Tuning a nanobody against a sigma-70 region 4 protein

The target is a bacterial RNA polymerase sigma-70 region 4 domain-containing protein, possibly just one domain of it: MNLFDLLKGYKQIQFDNQLLEWKIAKDILELDRRDVREDISELFEGLLPIPTDEELRDRIESLSKELKYNIEMINKTNQILNIFDEKDQNILKMRYIEGKTNSQIAHAMGYSHTTIRIRITILMEFVNLIDKYNNLNI

The starting binder is a nanobody: QVQLVESGGGLVQPGRSLRLSCAASGYIIDYSYLAWYRQAPGKQRELVASIFVVSGPNYADSVKGRFTISRDNGKNTVYLQMNSLKPEDTAVYYCNVLGLRYWGQGTQVTVSS

Computed backbone of the complex, before any changes:
Amino acid sequence: MNLFDLLKGYKQIQFDNQLLEWKIAKDILELDRRDVREDISELFEGLLPIPTDEELRDRIESLSKELKYNIEMINKTNQILNIFDEKDQNILKMRYIEGKTNSQIAHAMGYSHTTIRIRITILMEFVNLIDKYNNLNI
Amino acid sequence: QVQLVESGGGLVQPGRSLRLSCAASGYIIDYSYLAWYRQAPGKQRELVASIFVVSGPNYADSVKGRFTISRDNGKNTVYLQMNSLKPEDTAVYYCNVLGLRYWGQGTQVTVSS
Repeated sequence: MNLFDLLKGYKQIQFDNQLLEWKIAKDILELDRRDVREDISELFEGLLPIPTDEELRDRIESLSKELKYNIEMINKTNQILNIFDEKDQNILKMRYIEGKTNSQIAHAMGYSHTTIRIRITILMEFVNLIDKYNNLNI
Repeated sequence: QVQLVESGGGLVQPGRSLRLSCAASGYIIDYSYLAWYRQAPGKQRELVASIFVVSGPNYADSVKGRFTISRDNGKNTVYLQMNSLKPEDTAVYYCNVLGLRYWGQGTQVTVSS
């Protein structure tokens, strides 16, 4: 997976991380509730299987490992972006994270469409060289 | 051995501020979910504030806008800044590493004239 694949997935990974944290938080709050109020568990006993404390902790651990992996991918993506100056970072973010067209980027930055297209081509060639040189596999 | 040590409690007048600290040892909090709870005499322990890794902090309605939870991973410490304190904030305050059920001994906060 190269930098462009990471950039294209960047927003989805951030959204996924919010959902992962919500799931983790839900399981954590259930564990905390069991310390305070045991009778709720008895109310649901006949309806659905109630996970054990160990099953909840295992699920929290699994989700937390996925969250950590995703955060590390985001951090590596940000680290690679920081090689570029602010202008080039903004072009890459608009193109691959925000999904803007070359025309939209050109309008936002006050350049011609052709200028932005050529700059993106140069940036893509440079990114491919960085990926090859640094073995930035994920 | 995980230990959580709360500090910064005390007796203060209404309207004043306190900053609670919870230093963790034997555990690295970088990817942990941290919370402050409080328990007033004769009441159940209640969640006051929580802080996660990627999401913003969450607060009980009774403290929203007055309290701020934060973490300092370099010091392995979580904080609760308590502003505009009211008598109903009087309680023992505990920090907790969520999901791991590690509790400190608590720090007393008393707000009275």

The site is helical. Its hydrophobic residues include Ile24, Ala25, Ile28, Leu31, Ile60, Leu67 and Ile71. Around them lie acidic Glu21, Asp32, Asp35 and Glu61, basic Arg57 and Lys68, and polar Ser64. Numbering is sequential along each chain, with no antibody scheme.

All structures and binding effects here are computed, not measured. Every mutation is in the nanobody, and each mutant is built from and compared with the baseline, the best design so far.

What does V54L do? In the CDR2 loop, Val54 rests against target Glu21 and hydrogen-bonds to it through the backbone.

Result: The mutant is predicted to bind about equally well, so the baseline stays. Its placement is too uncertain to show what leucine touches.

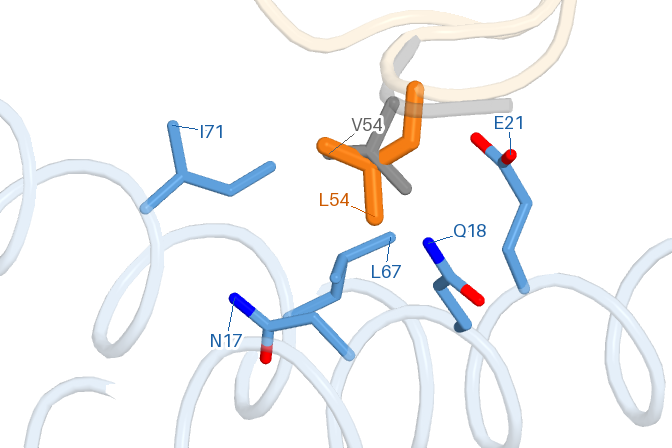
V54L near target Glu21, Leu67 and Ile71, with the old side chain gray, the new one orange and target residues blue. In every panel, a dashed line is a polar contact in that particular model; some don't hold up in repeat predictions, and the text doesn't count them.

How does F52M+G99Y+L100K fare? Phe52 in CDR2 lies against target Glu21 and Ala25. In CDR3, Gly99 grazes target Ile28, Leu31 and Arg57, and Leu100 grazes that arginine too.

Result: It is predicted to bind worse and is dropped. With no reliable model of the complex, no single mutation can be blamed.

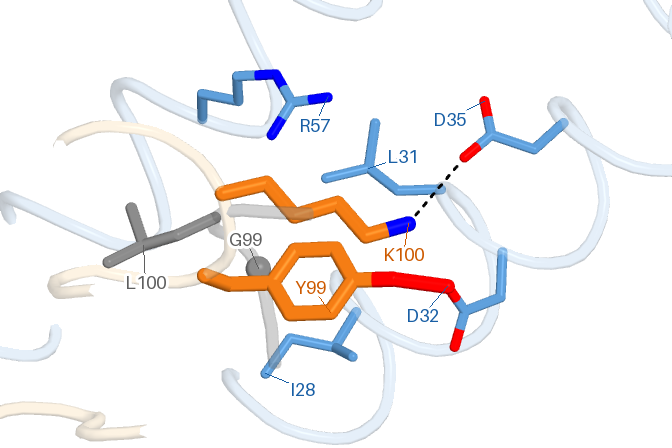
G99Y+L100K near target Ile28, Leu31, Asp32 and Arg57.

What about I28D+V53P+L98N? The nanobody's Ile28 (CDR1) and Leu98 (CDR3) make no consistent contact. Val53 (CDR2) touches target Ile71 and forms a backbone hydrogen bond to Glu21.

Result: This mutant is predicted to bind far better and becomes the baseline. Pro53 gives up the hydrogen bond but sits against target Leu67 and Ile71. Asp28 brushes target Lys68, and Asn98 brushes Ile60 and Ser64. Proline may stiffen the loop on a hydrophobic patch, and aspartate may suit the nearby positive charge, but the credit cannot be divided.

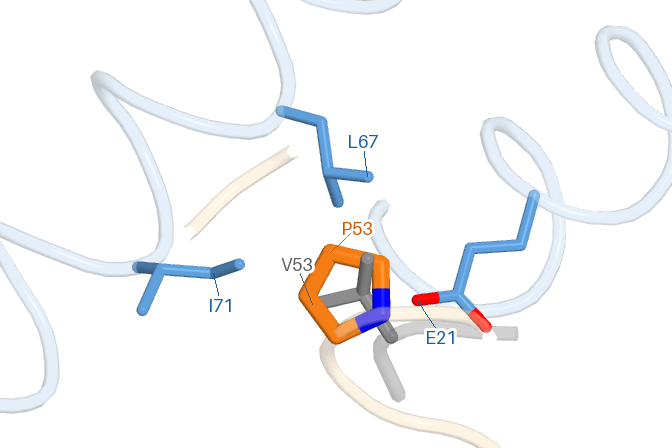
V53P near target Glu21, Leu67 and Ile71.

What happens with Y31W+F52A+N98Q? Tyr31 in CDR1 lies along target Lys68 and Ile71. Phe52 now covers target Glu21, Ile24 and Ala25, while Asn98 lightly touches Ile60 and Ser64.

Result: Predicted binding is worse, and the baseline stands. Trp31 keeps tyrosine's partners, Ala52 reaches only target Glu21, and Gln98 shifts to target Ile28. The nanobody's Tyr33 gains contact with Glu21 and Ile24, but Pro53 and Val54 lose Ile71. Less hydrophobic cover from position 52 may contribute.

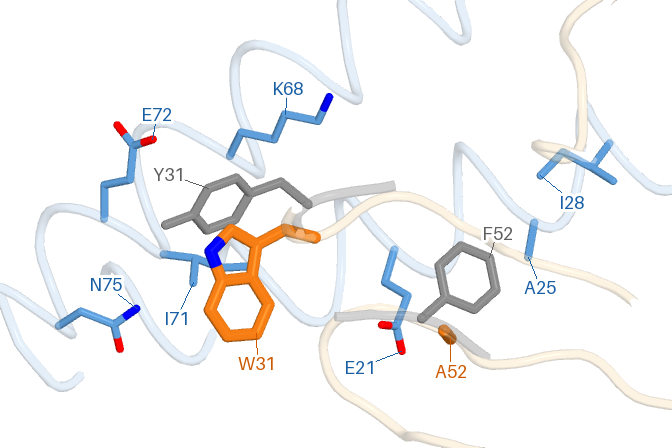
Y31W+F52A near target Glu21, Ala25, Lys68 and Ile71.

What does F52M do alone? The phenylalanine spans target Glu21, Ile24 and Ala25.

Result: The mutant is predicted to bind better and takes over as the baseline. Met52 keeps the same partners. Elsewhere, Tyr27 in CDR1 gains a hydrogen bond to target Glu61, while Pro53 loses Ile71. Flexible methionine may fit the helix more easily than a rigid ring, letting the nanobody settle differently. Its earlier appearance in a losing combination hid this benefit.

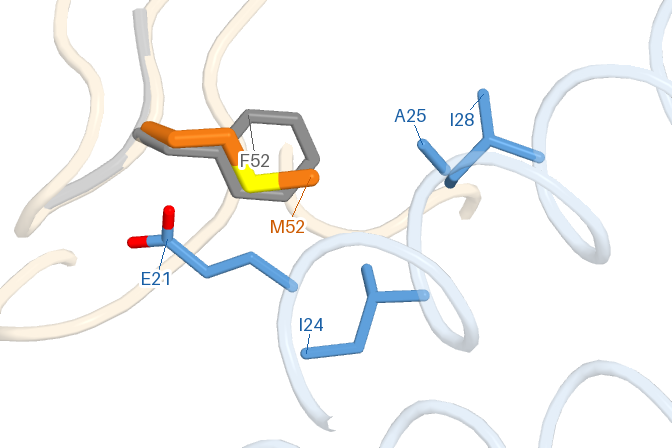
F52M near target Glu21, Ile24, Ala25 and Ile28.

How does Y27Q+Y33R+S55Y compare? Tyr27 leans on and hydrogen-bonds to target Glu61, and Tyr33 (CDR1) touches target Ile28. Ser55 (CDR2) bonds to Glu21 through both backbone and side chain.

Result: It is predicted to bind worse and is set aside. Gln27 finds no steady partner, while Arg33 still touches target Ile28. Tyr55 keeps the backbone bond but swaps the side-chain bond for one to target Gln18. That new bond may not repay those lost to the glutamates.

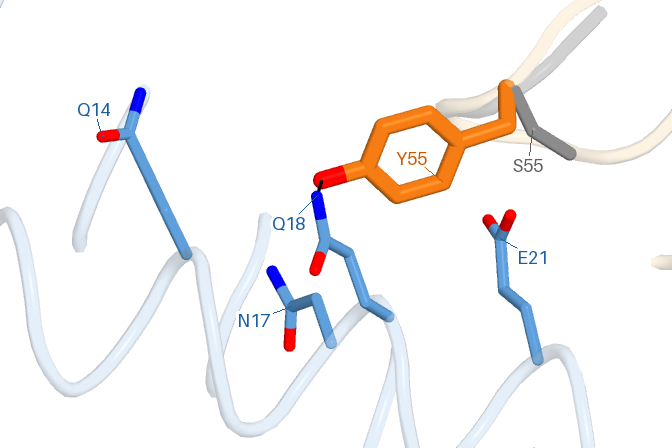
S55Y near target Gln14, Asn17, Gln18 and Glu21.

What follows from G99Y alone? Gly99 now makes a backbone hydrogen bond to target Arg57.

Result: The mutant is predicted to bind far worse and is discarded. Tyr99 meets target Ile24, Ile28, Ile60 and Ser64, and Leu100 gains Ile28 and Leu31. Yet the Arg57 bond disappears, Tyr27 loses target Glu61, and Met52 loses Ala25. The ring probably makes room for itself by displacing established contacts, so added packing need not help.

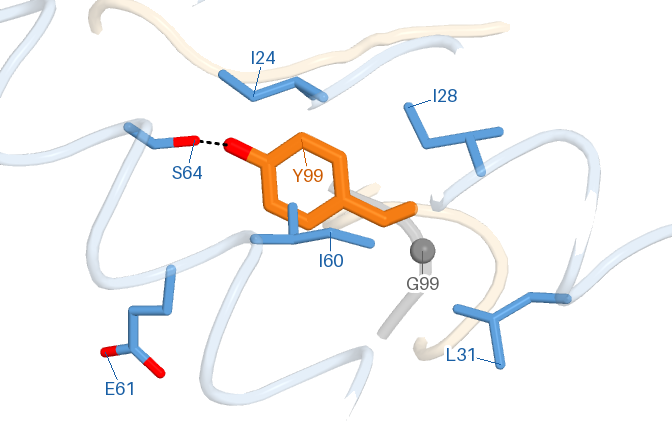
G99Y near target Ile24, Ile28, Ile60 and Ser64.

What about Y31F+M52L+P53I? Tyr31 lies along target Lys68 and Ile71, with a backbone bond to Ser64. Met52 covers target Glu21, Ile24 and Ala25, and Pro53 touches Leu67.

Result: Binding is predicted to be far worse, leaving the baseline in place. Phe31 keeps the packing without the Ser64 bond, and Leu52 retains only target Glu21. Ile53 trades Leu67 for Ile71 and a backbone bond to Glu21. Branched leucine may lack methionine's reach, though any of these mutations could matter.

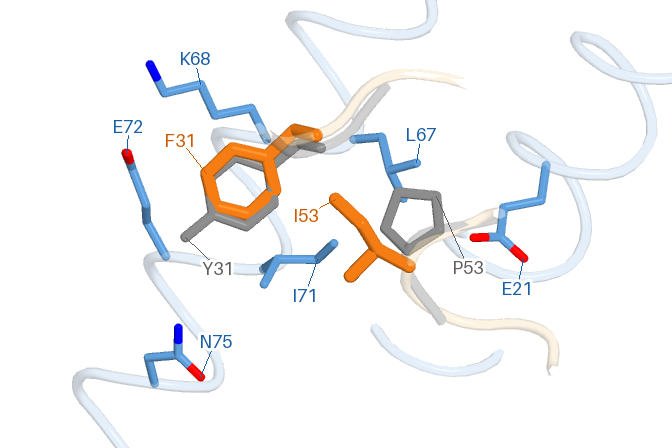
Y31F+P53I near target Glu21, Leu67, Lys68 and Ile71.

How does M52D fare? The methionine sits over target Glu21, Ile24 and Ala25.

Result: This mutant is predicted to bind far worse and is not kept. It has no dependable placement, but a negative charge beside a glutamate and a hydrophobic patch is a plausible cause.

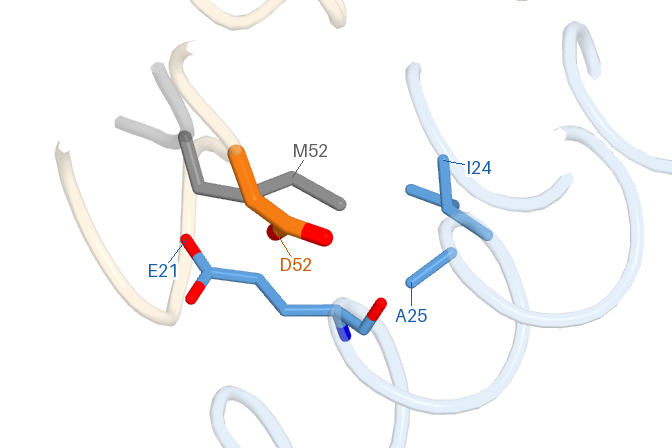
M52D laid onto the earlier design's pose, near target Glu21, Ile24 and Ala25.

What does D28T+P53V+N98I do? Asp28 currently has no steady partner, and Pro53 touches target Leu67. Asn98 rests on target Ile60 and hydrogen-bonds to Ser64.

Result: It is predicted to bind far worse, so the baseline holds. The new contacts cannot be resolved. These are the positions whose joint mutation helped earlier, which supports that set without singling out a member.

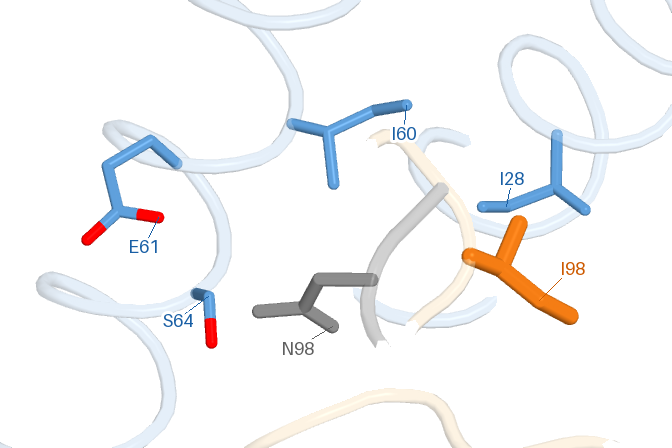
N98I laid onto the earlier design's pose, near target Ile28, Ile60, Glu61 and Ser64.

What happens with R101Q? Arg101 in CDR3 lies against target Arg57, putting like charges close together.

Result: Predicted binding is essentially unchanged, and the arginine stays. Gln101 keeps the contact without the charge, suggesting that the repulsion costs little.

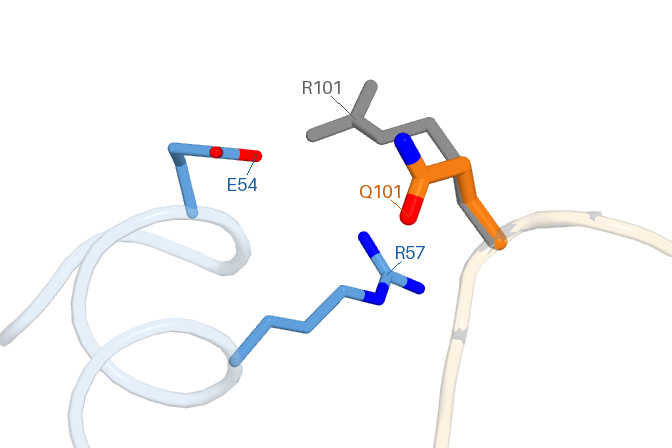
R101Q near target Glu54 and Arg57.

What about Y27F, which removes only a hydroxyl? Tyr27 rests against target Glu61 and hydrogen-bonds to it.

Result: The mutant is predicted to bind worse and is dropped. Like glutamine before it, Phe27 makes no lasting contact. Asn98 also loses target Ile60, and Gly99 loses its bond to Arg57. The hydroxyl, held out on its ring, seems to anchor CDR1 and help seat CDR3.

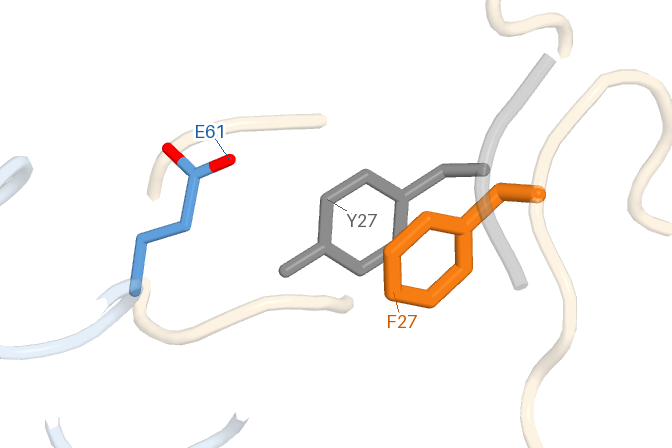
Y27F near target Glu61.

How does V54H+S55K+N98H compare? Val54 touches target Glu21 and Ile71, and both it and Ser55 hydrogen-bond to Glu21. Asn98 touches target Ile60 and bonds to Ser64.

Result: Predicted binding is far worse, and none of these is carried forward. No trustworthy complex emerges. Larger side chains may crowd these bonds, even though lysine's charge would seem to suit a glutamate.

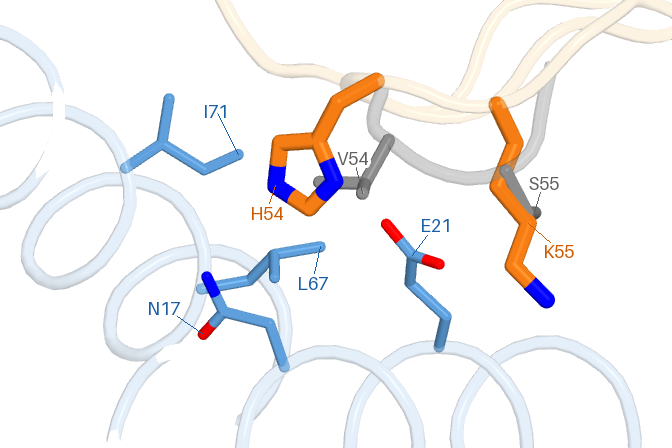
V54H+S55K near target Asn17, Glu21, Leu67 and Ile71.

What follows from P53V+V54L+G99Y? Pro53 meets target Leu67, Val54 meets Glu21 and Ile71, and the Gly99 backbone bonds to Arg57.

Result: It is predicted to bind far worse and is discarded. Its position on the target is uncertain. G99Y was already very costly alone and could account for the loss.

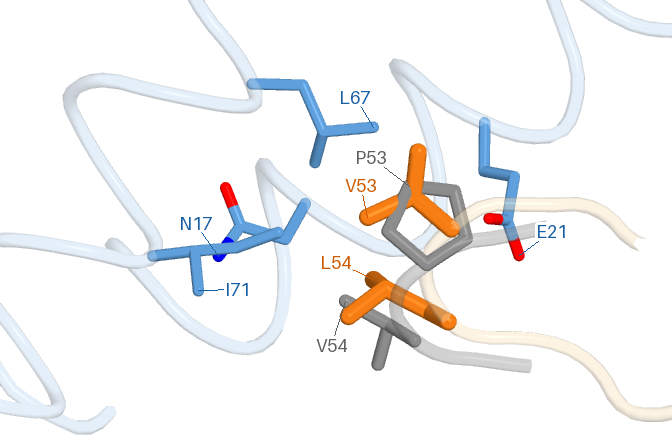
P53V+V54L near target Glu21, Leu67 and Ile71.

What does Y31R+G99D+L100I do? Tyr31 contacts target Ser64, Lys68 and Ile71. Gly99 bonds to target Arg57, which Leu100 only skims.

Result: The baseline stays, as this mutant is predicted to bind far worse. Without a reliable model the cause is open, but Arg31 might repel target Lys68, and Asp99 would put a charge near a hydrophobic surface.

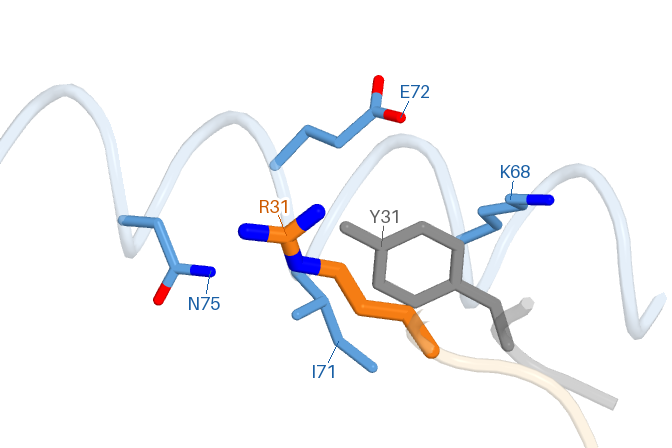
Y31R near target Lys68, Ile71, Glu72 and Asn75.

How does N98W fare? Asn98 sits against target Ile60 and hydrogen-bonds to Ser64.

Result: It is predicted to bind far worse and is not kept. Trp98 lies against target Glu61 instead, while Tyr27 loses that glutamate and Gly99 loses its Arg57 bond. Tyr31 gains a bond to target Asn75 and Pro53 regains Ile71, apparently too little compensation. The bulky ring seems to push Tyr27 aside.

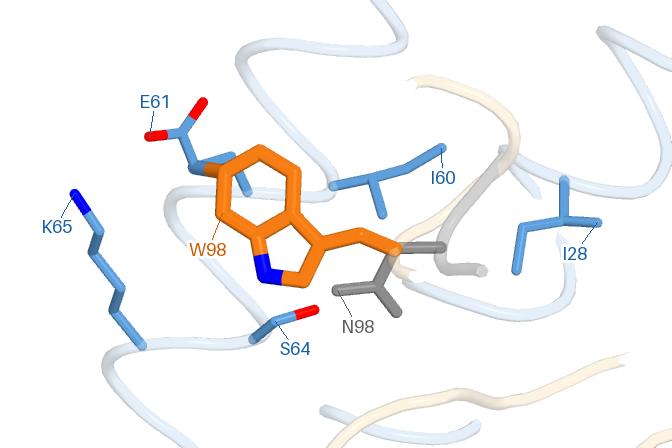
N98W near target Ile60, Glu61, Ser64 and Lys65.

What about Y31F+P53R+G99S? Tyr31 contacts target Ser64, Lys68 and Ile71, Pro53 touches Leu67, and Gly99 bonds to Arg57.

Result: This mutant is predicted to bind worse, and the baseline remains. Phe31 keeps its partners and adds target Leu67. Arg53 trades Leu67 for Ile71 and a backbone bond to Glu21. Ser99 keeps the Arg57 bond, touches target Ile28 and Leu31, and bonds to Asp32. Tyr33 replaces Met52 against target Ala25. These contacts do not readily explain the decline.

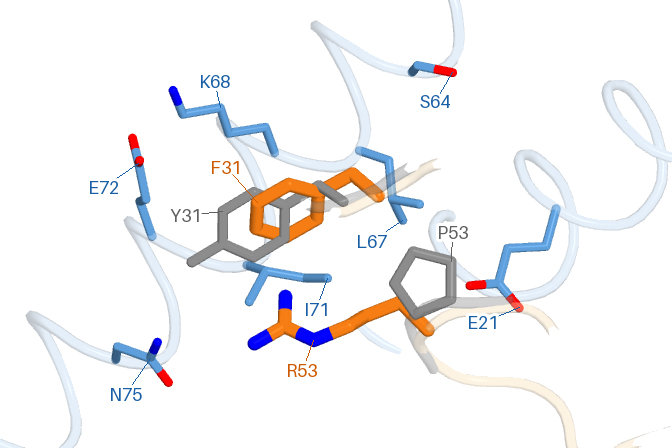
Y31F+P53R near target Glu21, Ser64, Leu67, Lys68 and Ile71.

The best design carries I28D+F52M+V53P+L98N. It is predicted to bind far better than the start, with moderate confidence in its modelled interface: QVQLVESGGGLVQPGRSLRLSCAASGYDIDYSYLAWYRQAPGKQRELVASIMPVSGPNYADSVKGRFTISRDNGKNTVYLQMNSLKPEDTAVYYCNVNGLRYWGQGTQVTVSS

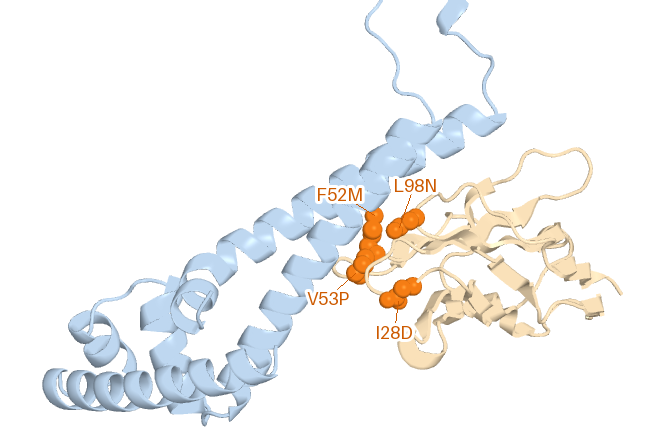
The final complex, with the target pale blue, the binder pale orange and side chains that differ from the start shown as orange spheres.

The predictions favor a binder that covers the target's hydrophobic patches while keeping its hydrogen bonds in place. In CDR2, that means flexible, nonpolar Met52 over target Ile24 and Ala25, Pro53 against Leu67, and Val54 and Ser55 bonding to Glu21. In CDR1, it means Tyr27 offering its hydroxyl to target Glu61, an aromatic residue at 31 along Lys68 and Ile71, and Tyr33 against target Ile28. CDR3 does best with small, polar Asn98 at target Ser64 and Gly99 bonding to Arg57, while position 101 accepts arginine or glutamine. The benefits of the nanobody's Asp28, Pro53 and Asn98 are seen only as a set.

The framework also takes part, though it is never mutated here: Tyr37 hydrogen-bonds to target Asp32, Gln44 touches Val36, and Arg45 forms a salt bridge with Asp35. The predictions argue against a negative charge at 52, large rings at 98 or 99, and losing the hydroxyl at 27.